The binder covers a patch of a bacterial DUF6431 domain-containing protein where helices bearing aromatic, aliphatic and lysine side chains meet a glycine-containing loop. The binder is a 66-residue helical minibinder. Every structure and every effect on binding described here is computed, not measured.

Target sequence: MQIIRVVPVGPDRYADEGFHQNVEPPTECPNCGTHDTLSALGYYSRNVTSAERGVVRIRVRRFCCDVCHRTVSILPSFAQPYRLVLNATISEFFGGTISSNALSWLPLLKQYWNRFAKWLPKIRGIVNSVVERSPPQPDAAGWWEVIVKTFDGLERITSTLVSRFGVTLFGRYRCHSPGSIVI

Starting binder: NNDNDEDMTPEERERLHQEIKVLARQVIAEARAAGSKEVMKRGFVRIYRDTSAKIFWRALPVVLAQ

Modelled complex:
């Protein structure tokens, strides 16, 4: 299972300053609800895109529940669960543009768009509740415009959807093995 | 919103191919009127985003050769 944790830094500082080392466990296991049962289980590494460096490797803190034995990973807020590409790059492409340094990611960004568009009808009630009183939109592009107007960025909407509803814009949020790297 | 080309019938693929050609010609005309490569890039990115990636890459060279 992955939990998104809001962090005040981007991927470069996160990696350079070792933010992964200071991640505190949740007070309750997100799978079984048992209090104070999460023990450190090391880290796993994943690549994320960086505006300044192209690709940077970050470490993600893992915990294991002593009761249910499920793994809990704490993903920094600048990345989507199971996704390599930064939220800022995804937001740019969803808005219908792309920077030159992200062109190599076009096939992957298209996959993200396809997942969003396929998933969106299944979560329309949830999205409507957080964007409040928006007119119905005919397609995914229209819904993205409403979403981006309501939130400061993909990080904010992702954090809201995960914390309140257990979903992302790309699918349900579930606890997974740390070895399940998207992309 | 189906971007898996393997799930399309031949008739659906041909219809989308012709639709993408029409959209790409419109983007080119708009970009020429604006004198802007950025308008063209944004228009093509939106077609790529909203349709089939495989069919878009097949259609674009045909339109550009015209």
């Amino acid at each position: 299972m992955q939990i998104i944790r809001v962090v005040p830094v981007g991927p470069d500082r996160y990696a350079d300053e070792g933010f992964h080392q200071n991640v505190e466990p949740p007070t309750e296991c997100p799978n079984c609800g048992t209090h104070d049962t999460l023990s450190a289980l090391g880290y796993y590494s994943r690549n994320v895109t960086s505006a300044e460096r192209g690709v940077v490797r970050i470490r993600v803190r893992r915990f294991c529940c002593d009761v249910c034995h499920r793994t809990v990973s704490i993903l920094p807020s600048f990345a989507q669960p199971y996704r390599l590409v930064l939220n800022a790059t995804i937001s740019e492409f969803f808005g219908g543009t792309i920077s030159s340094n992200a062109l190599s990611w076009l096939p992957l960004l298209k996959q993200y768009w396809n997942r969003f568009a396929k998933w969106l009808p299944k979560i329309r009630g949830i999205v409507n509740s957080v964007v409040e009183r928006s007119p119905p939109q005919p397609d995914a592009a229209g819904w993205w415009e409403v979403i981006v107007k309501t939130f400061d960025g993909l990080e904010r909407i992702t954090s809201t959807l995960v914390s309140r509803f257990g979903v992302t814009l790309f699918g349900r949020y579930r606890c997974h093995s740390p070895g399940s790297i998207v992309i | 919103n189906n971007d898996n080309d393997e799930d399309m019938t031949p008739e659906e693929r041909e219809r989308l191919h012709q639709e993408i050609k029409v959209l790409a010609r419109q983007v080119i005309a708009e970009a020429r009127a604006a004198g802007s490569k950025e308008v063209m890039k944004r228009g093509f990115v939106r077609i790529y985003r909203d349709t089939s990636a495989k069919i878009f890459w097949r259609a674009l060279p045909v339109v550009l050769a015209q």

At the start, the binder's second helix supplies most of the interface. Its V45, Y48 and R49 gather around target F93, while its K41 and R46 reach the target loop at I98 and G96, respectively. Binder D3, Y48, R49, T51 and A53 all meet target K110. Each variant is compared with the parent sequence, meaning the best design so far.

## Variant 1: R49I

Q: Does R49I strengthen how the binder holds onto the target?

A: No, predicted binding gets much weaker. In the parent sequence, R49 on helix 2 lies against target F93, F94 and W113 and hydrogen-bonds to the backbone of F94. With isoleucine, the binder has no reliable placement. A short, branched hydrocarbon probably cannot replace arginine's combination of reach and hydrogen-bond donors.

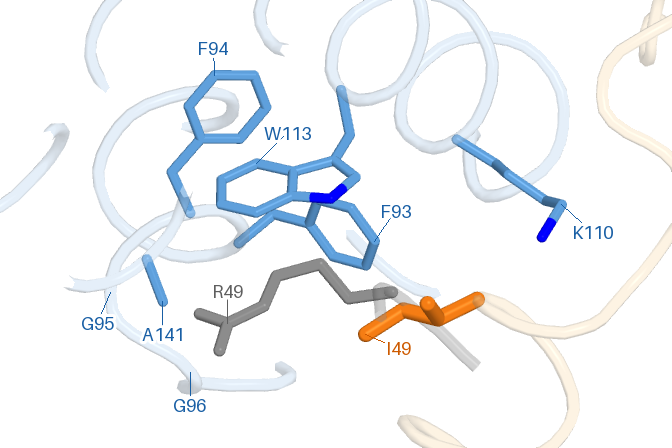
R49I beside target F93, F94, K110 and W113, with the old side chain gray, the new one orange and target residues blue. Throughout, dashed lines are the polar contacts of just the one model drawn; the text goes by what most predictions agree on, which may be fewer bonds.

## Variant 2: H17F and R46Y

Q: Does pairing H17F with R46Y improve binding, or is it a liability?

A: It improves predicted binding, and both swaps enter the parent sequence. On helix 2, R46 rested against target G96. Y46 keeps that contact, extends over target G95 and hydrogen-bonds to its backbone. Glycines leave the main chain exposed, which may suit a flat ring with a polar tip. Binder R42 also gains contact with target G96, while binder K41 loses its hydrogen bond to target I98 and binder V45 leaves target T97.

Position 17, on helix 1, makes no consistent target contact before or after. R46Y is therefore the likelier contributor, although the swaps are not tested separately.

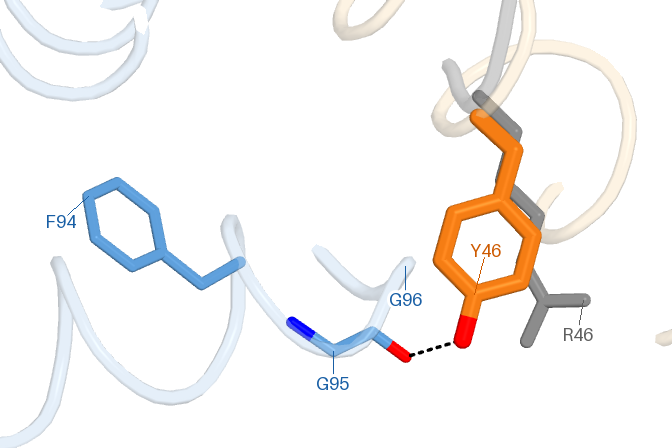
R46Y beside target F94, G95 and G96.

## Variant 3: A53M

Q: Is the A53M variant a gain or a loss for binding?

A: Seemingly a large loss, as modelled. A53, on helix 3, only grazes target K110 in the parent sequence. Methionine reaches target L106, P107 and K110, but binder Y48 loses its hydrogen bond to L106 and its packing against K110. The longer side chain appears to gain its contacts by displacing more valuable ones.

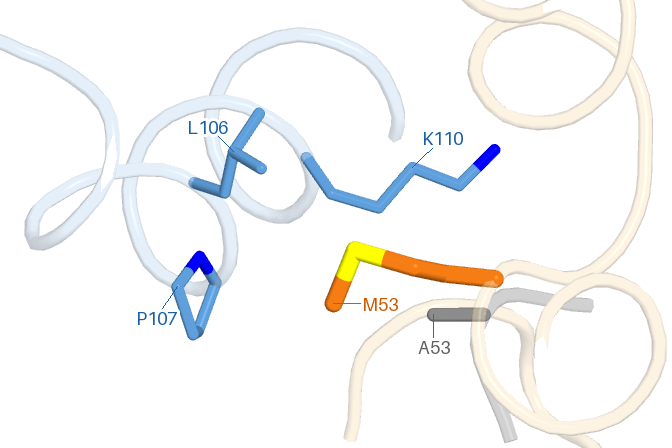
A53M beside target L106, P107 and K110.

## Variant 4: T51I and A53E

Q: Do T51I and A53E strengthen the binder's hold?

A: No, the hold is expected to be far weaker, and no dependable complex emerges. Binder T51, in the loop between helices 2 and 3, hydrogen-bonds through its backbone to target K110, with binder A53 close by. Isoleucine could alter that turn, and glutamate could crowd the site despite a charge that complements lysine. Either swap may be responsible.

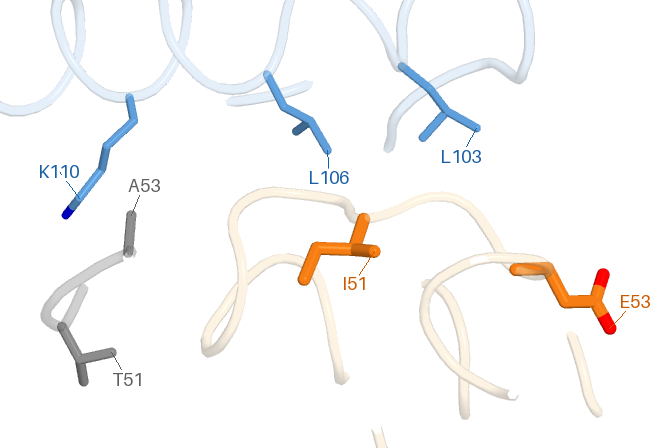
T51I and A53E overlaid on the parent's pose, near target L103, L106 and K110.

## Variant 5: A53N

Q: Does A53N improve binding, or is it a liability?

A: It's a serious predicted liability. Alanine's light touch on target K110 gives way to an uncertain binding position. Since polar asparagine and nonpolar methionine each do badly alone, the likely constraint at binder position 53 is size.

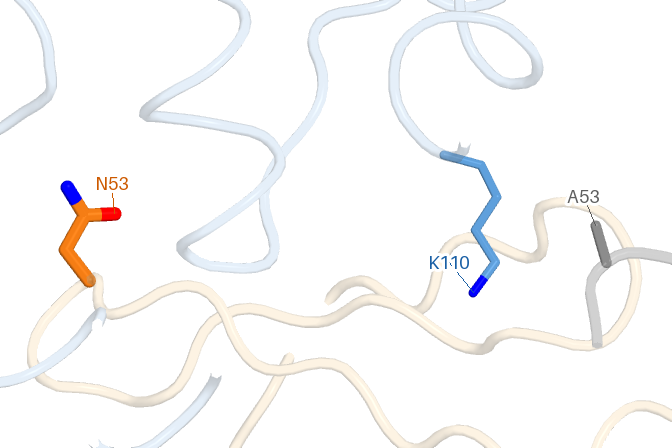
A53N overlaid on the parent's pose, near target K110.

## Variant 6: D3S and A53L

Q: Would you call D3S with A53L a gain or a loss?

A: A heavy loss, by prediction. Binder D3, in the N-terminal loop, and A53 both border target K110 in the parent sequence, and the variant cannot be placed with confidence. Leucine fits the idea that bulk is unwelcome at position 53, though removing a negative charge beside the lysine may also matter.

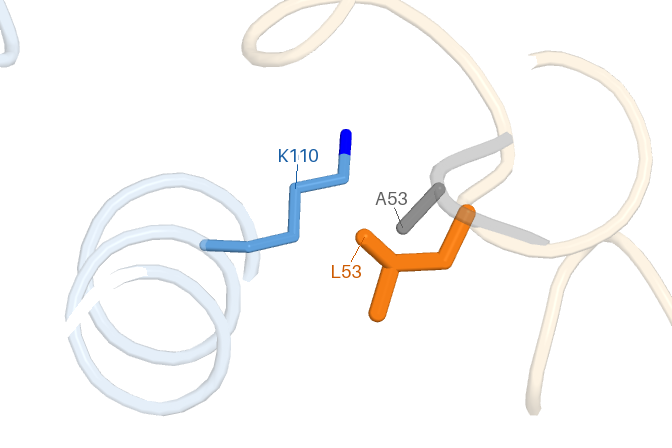
A53L beside target K110.

## Variant 7: D50L

Q: Does D50L tighten the binder's grip on the target?

A: No, computed binding is much weaker, with no trustworthy bound arrangement. D50, at the end of helix 2, only brushes target K110 and W113, so its contacts hardly explain the size of the drop. Its charge may complement the lysine or help organize the binder's own turn.

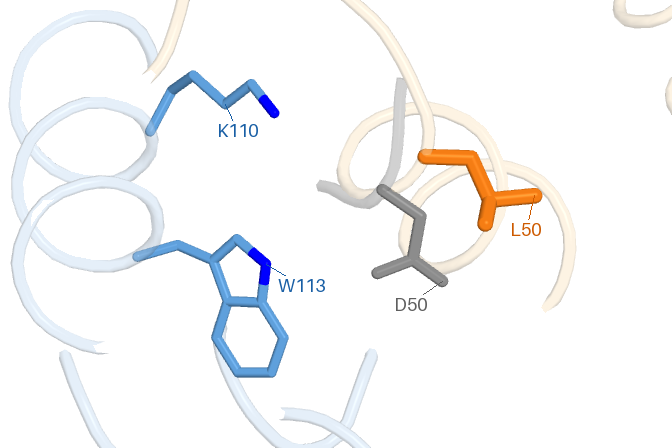
D50L overlaid on the parent's pose, near target K110 and W113.

## Variant 8: Y48Q

Q: Is Y48Q an improvement or a liability?

A: It's a major liability for predicted binding. Y48, on helix 2, nestles among target F93, L106 and K110 and hydrogen-bonds to the backbone of L106. The glutamine variant finds no convincing position. Glutamine can still donate hydrogen bonds, which suggests that the ring's breadth and reach matter here.

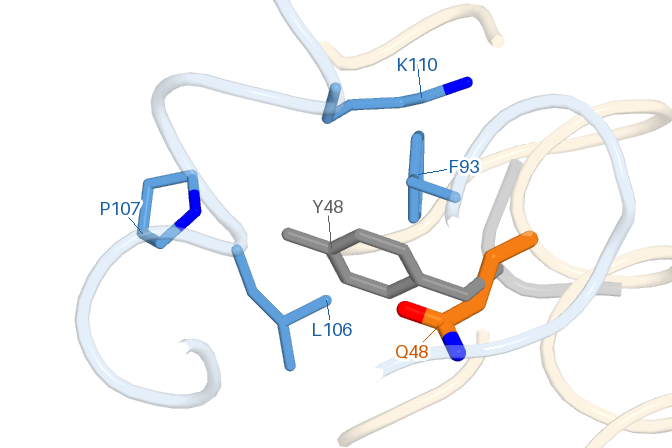
Y48Q overlaid on the parent's pose, near target F93, L106, P107 and K110.

## Variant 9: V45W and T51E

Q: Is V45W with T51E a gain or a loss, in your view?

A: Seemingly a steep loss in modelled binding, with the complex left unresolved. In the parent sequence, V45 on helix 2 fits against target F93 and G96, where tryptophan may be too large. T51E also adds charge to the binder loop that holds target K110, so the cause cannot be assigned.

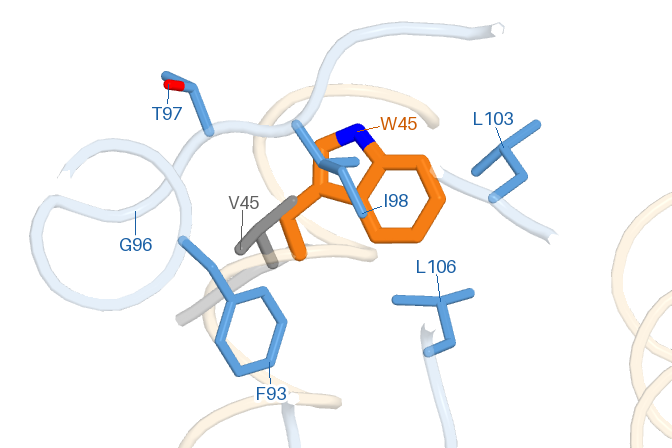
V45W beside target F93, G96, T97, I98 and L106.

## Variant 10: V45A and Y48E

Q: Do V45A and Y48E strengthen how the binder holds on?

A: No, binding is predicted to weaken sharply, and the binder's placement becomes doubtful. Both original side chains cover target F93. Alanine offers less nonpolar surface, and glutamate brings a charge toward target F93 and L106, so together they plausibly dismantle the hydrophobic center of the interface.

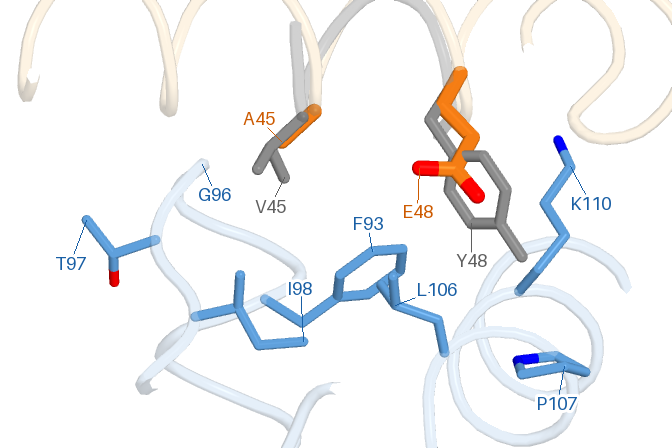
V45A and Y48E overlaid on the parent's pose, near target F93, G96, L106 and K110.

## Variant 11: Y46Q and D50V

Q: Do Y46Q and D50V improve binding, or are they a liability?

A: They're a severe computed liability, leaving no reliable interface to inspect. The binder gives up the ring that covers target G95 and G96, along with the acid near target K110. D50L was damaging alone, so this result cannot show how much the tyrosine is worth.

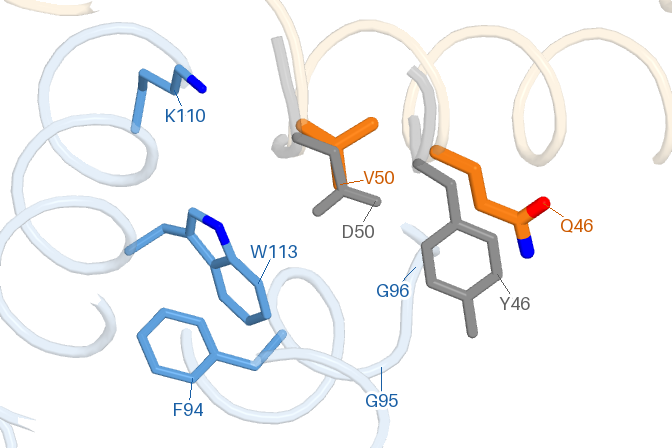
Y46Q and D50V beside target G95, G96, K110 and W113.

## Variant 12: T51Y

Q: Would you judge T51Y a gain or a loss for binding?

A: A large predicted loss, with no well-defined complex. Binder T51 bonds to target K110 through its backbone, which tyrosine also has, so the contact alone does not explain this. Threonine's small, polar side chain may help shape the loop that presents that backbone.

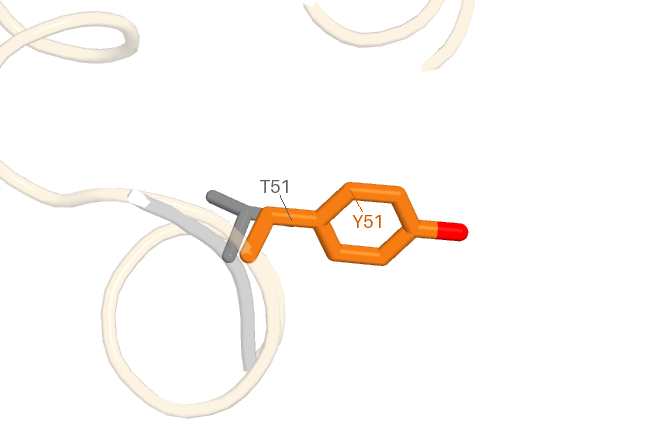
T51Y overlaid on the parent's pose, with no target residue close enough to draw.

## Variant 13: V45L and D50N

Q: Do V45L and D50N strengthen the hold on the target?

A: No, the modelled hold is far weaker and its geometry uncertain. Both swaps are chemically mild: leucine lengthens the side chain facing target F93 and G96, and asparagine removes the charge near target K110 while keeping a similar shape. A snug fit at binder position 45, a need for charge at 50, or both could account for it.

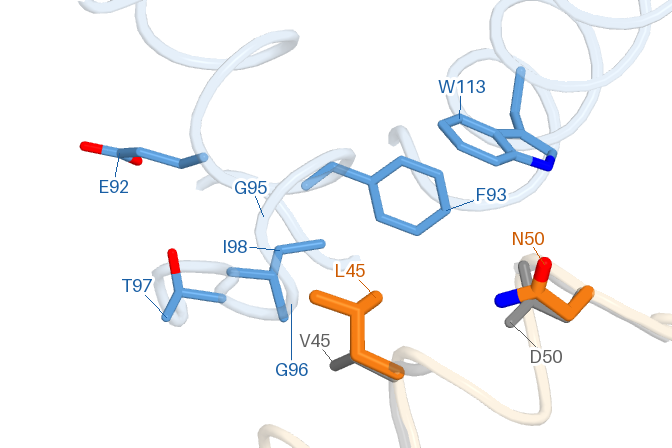
V45L and D50N overlaid on the parent's pose, near target F93, G96 and W113.

## Variant 14: Y48K and R49K

Q: Does Y48K with R49K improve binding, or is it a liability?

A: It's expected to be a large liability, and no credible docking results. Lysine at binder position 48 lacks the ring that meets target F93 and L106, and it puts a like charge near target K110. At 49 it keeps the charge but lacks arginine's flat guanidinium group, which probably suits the target's aromatic patch and F94 backbone. The two effects are not separated.

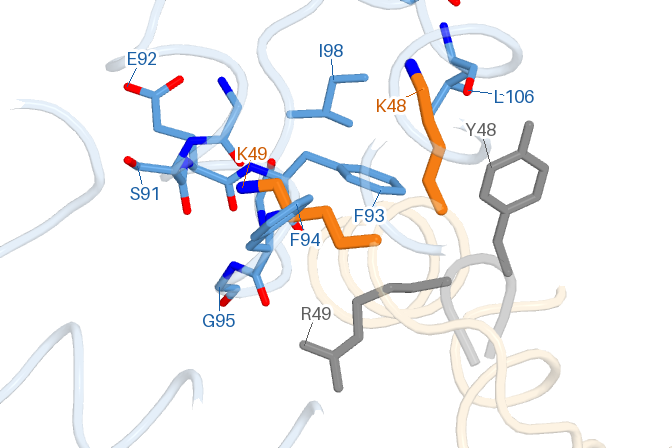
Y48K and R49K overlaid on the parent's pose, near target F93, F94, G95 and L106.

## Variant 15: R42V and R49N

Q: Are R42V and R49N together a gain or a loss?

A: Seemingly a substantial loss in the prediction, with the binder's position unsettled. In the parent sequence, these helix 2 arginines hydrogen-bond to the target backbone, R42 at G95 and R49 at F94. Valine's side chain cannot make such a bond and asparagine may fall short. This agrees with R49I but does not isolate R42.

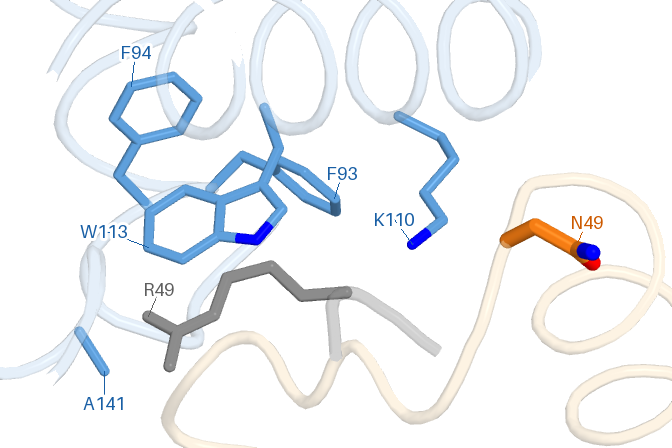
R49N overlaid on the parent's pose, near target F93, F94, K110 and W113.

## Variant 16: D3E and R42H

Q: Do D3E and R42H strengthen binding?

A: No, computed binding falls a long way, and the variant lacks a dependable fit. Glutamate keeps the binder's charge near target K110 but extends it. Histidine is shorter than arginine and mostly neutral, so it may miss the backbone of target G95. Either change could be the costly one.

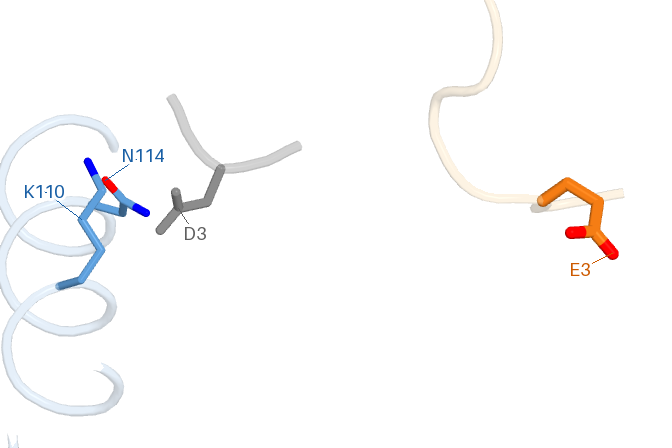
D3E overlaid on the parent's pose, near target K110 and N114.

## Variant 17: E30K

Q: Does E30K improve binding, or is it a liability?

A: It improves predicted binding and is carried forward. Position 30, on helix 1, has no lasting target contact as either glutamate or lysine, so the contacts do not explain the gain. Reversing the charge might act indirectly, through the binder's own fold.

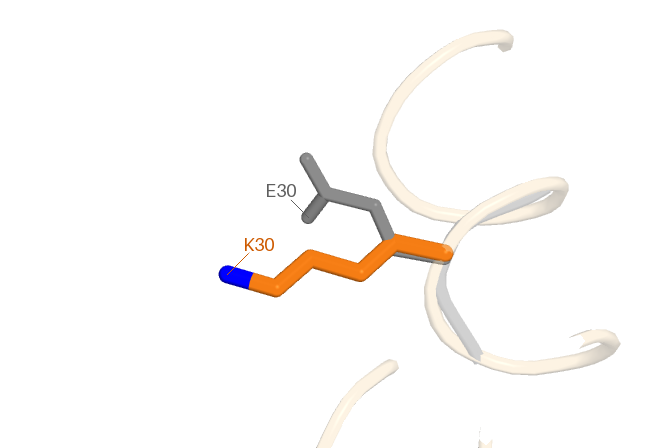
E30K, with no target residue close enough to draw.

## The resulting design and what the target wants

The best design is variant 17, which carries H17F, R46Y and E30K and is predicted to bind far better than the starting binder.

Final binder: NNDNDEDMTPEERERLFQEIKVLARQVIAKARAAGSKEVMKRGFVYIYRDTSAKIFWRALPVVLAQ

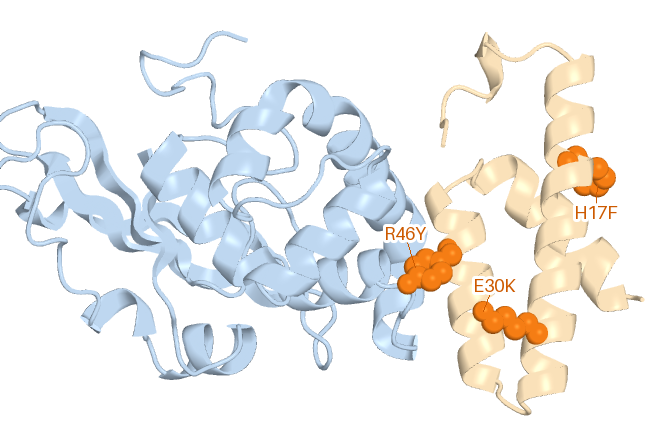
The whole final complex, with the target pale blue, the binder pale orange and the side chains changed by H17F, R46Y and E30K as orange spheres.

The predictions favor an interface carried by binder helix 2. They prefer a compact valine at 45 against target F93 and G96, a tyrosine at 48 that packs among target F93, L106 and K110, and an arginine at 49 that spans target F93 and W113. Hydrogen bonds to the target's backbone recur: binder Y48 reaches L106, R49 reaches F94, and R42 and Y46 reach G95. The evidence for positions 42, 45 and 46 comes only from paired swaps.

Around target K110, the predictions favor keeping the binder's acidic D50, small polar T51 and tiny A53. At the edges of the final interface, binder D3 hydrogen-bonds to target N114 and binder W57 rests against target L106. Away from it, lysine is favored at binder position 30. The changes predicted to be worth avoiding are added bulk at 53, large or hydrophobic replacements at 50 and 51, and removal of the ring at 48 or the guanidinium group at 49.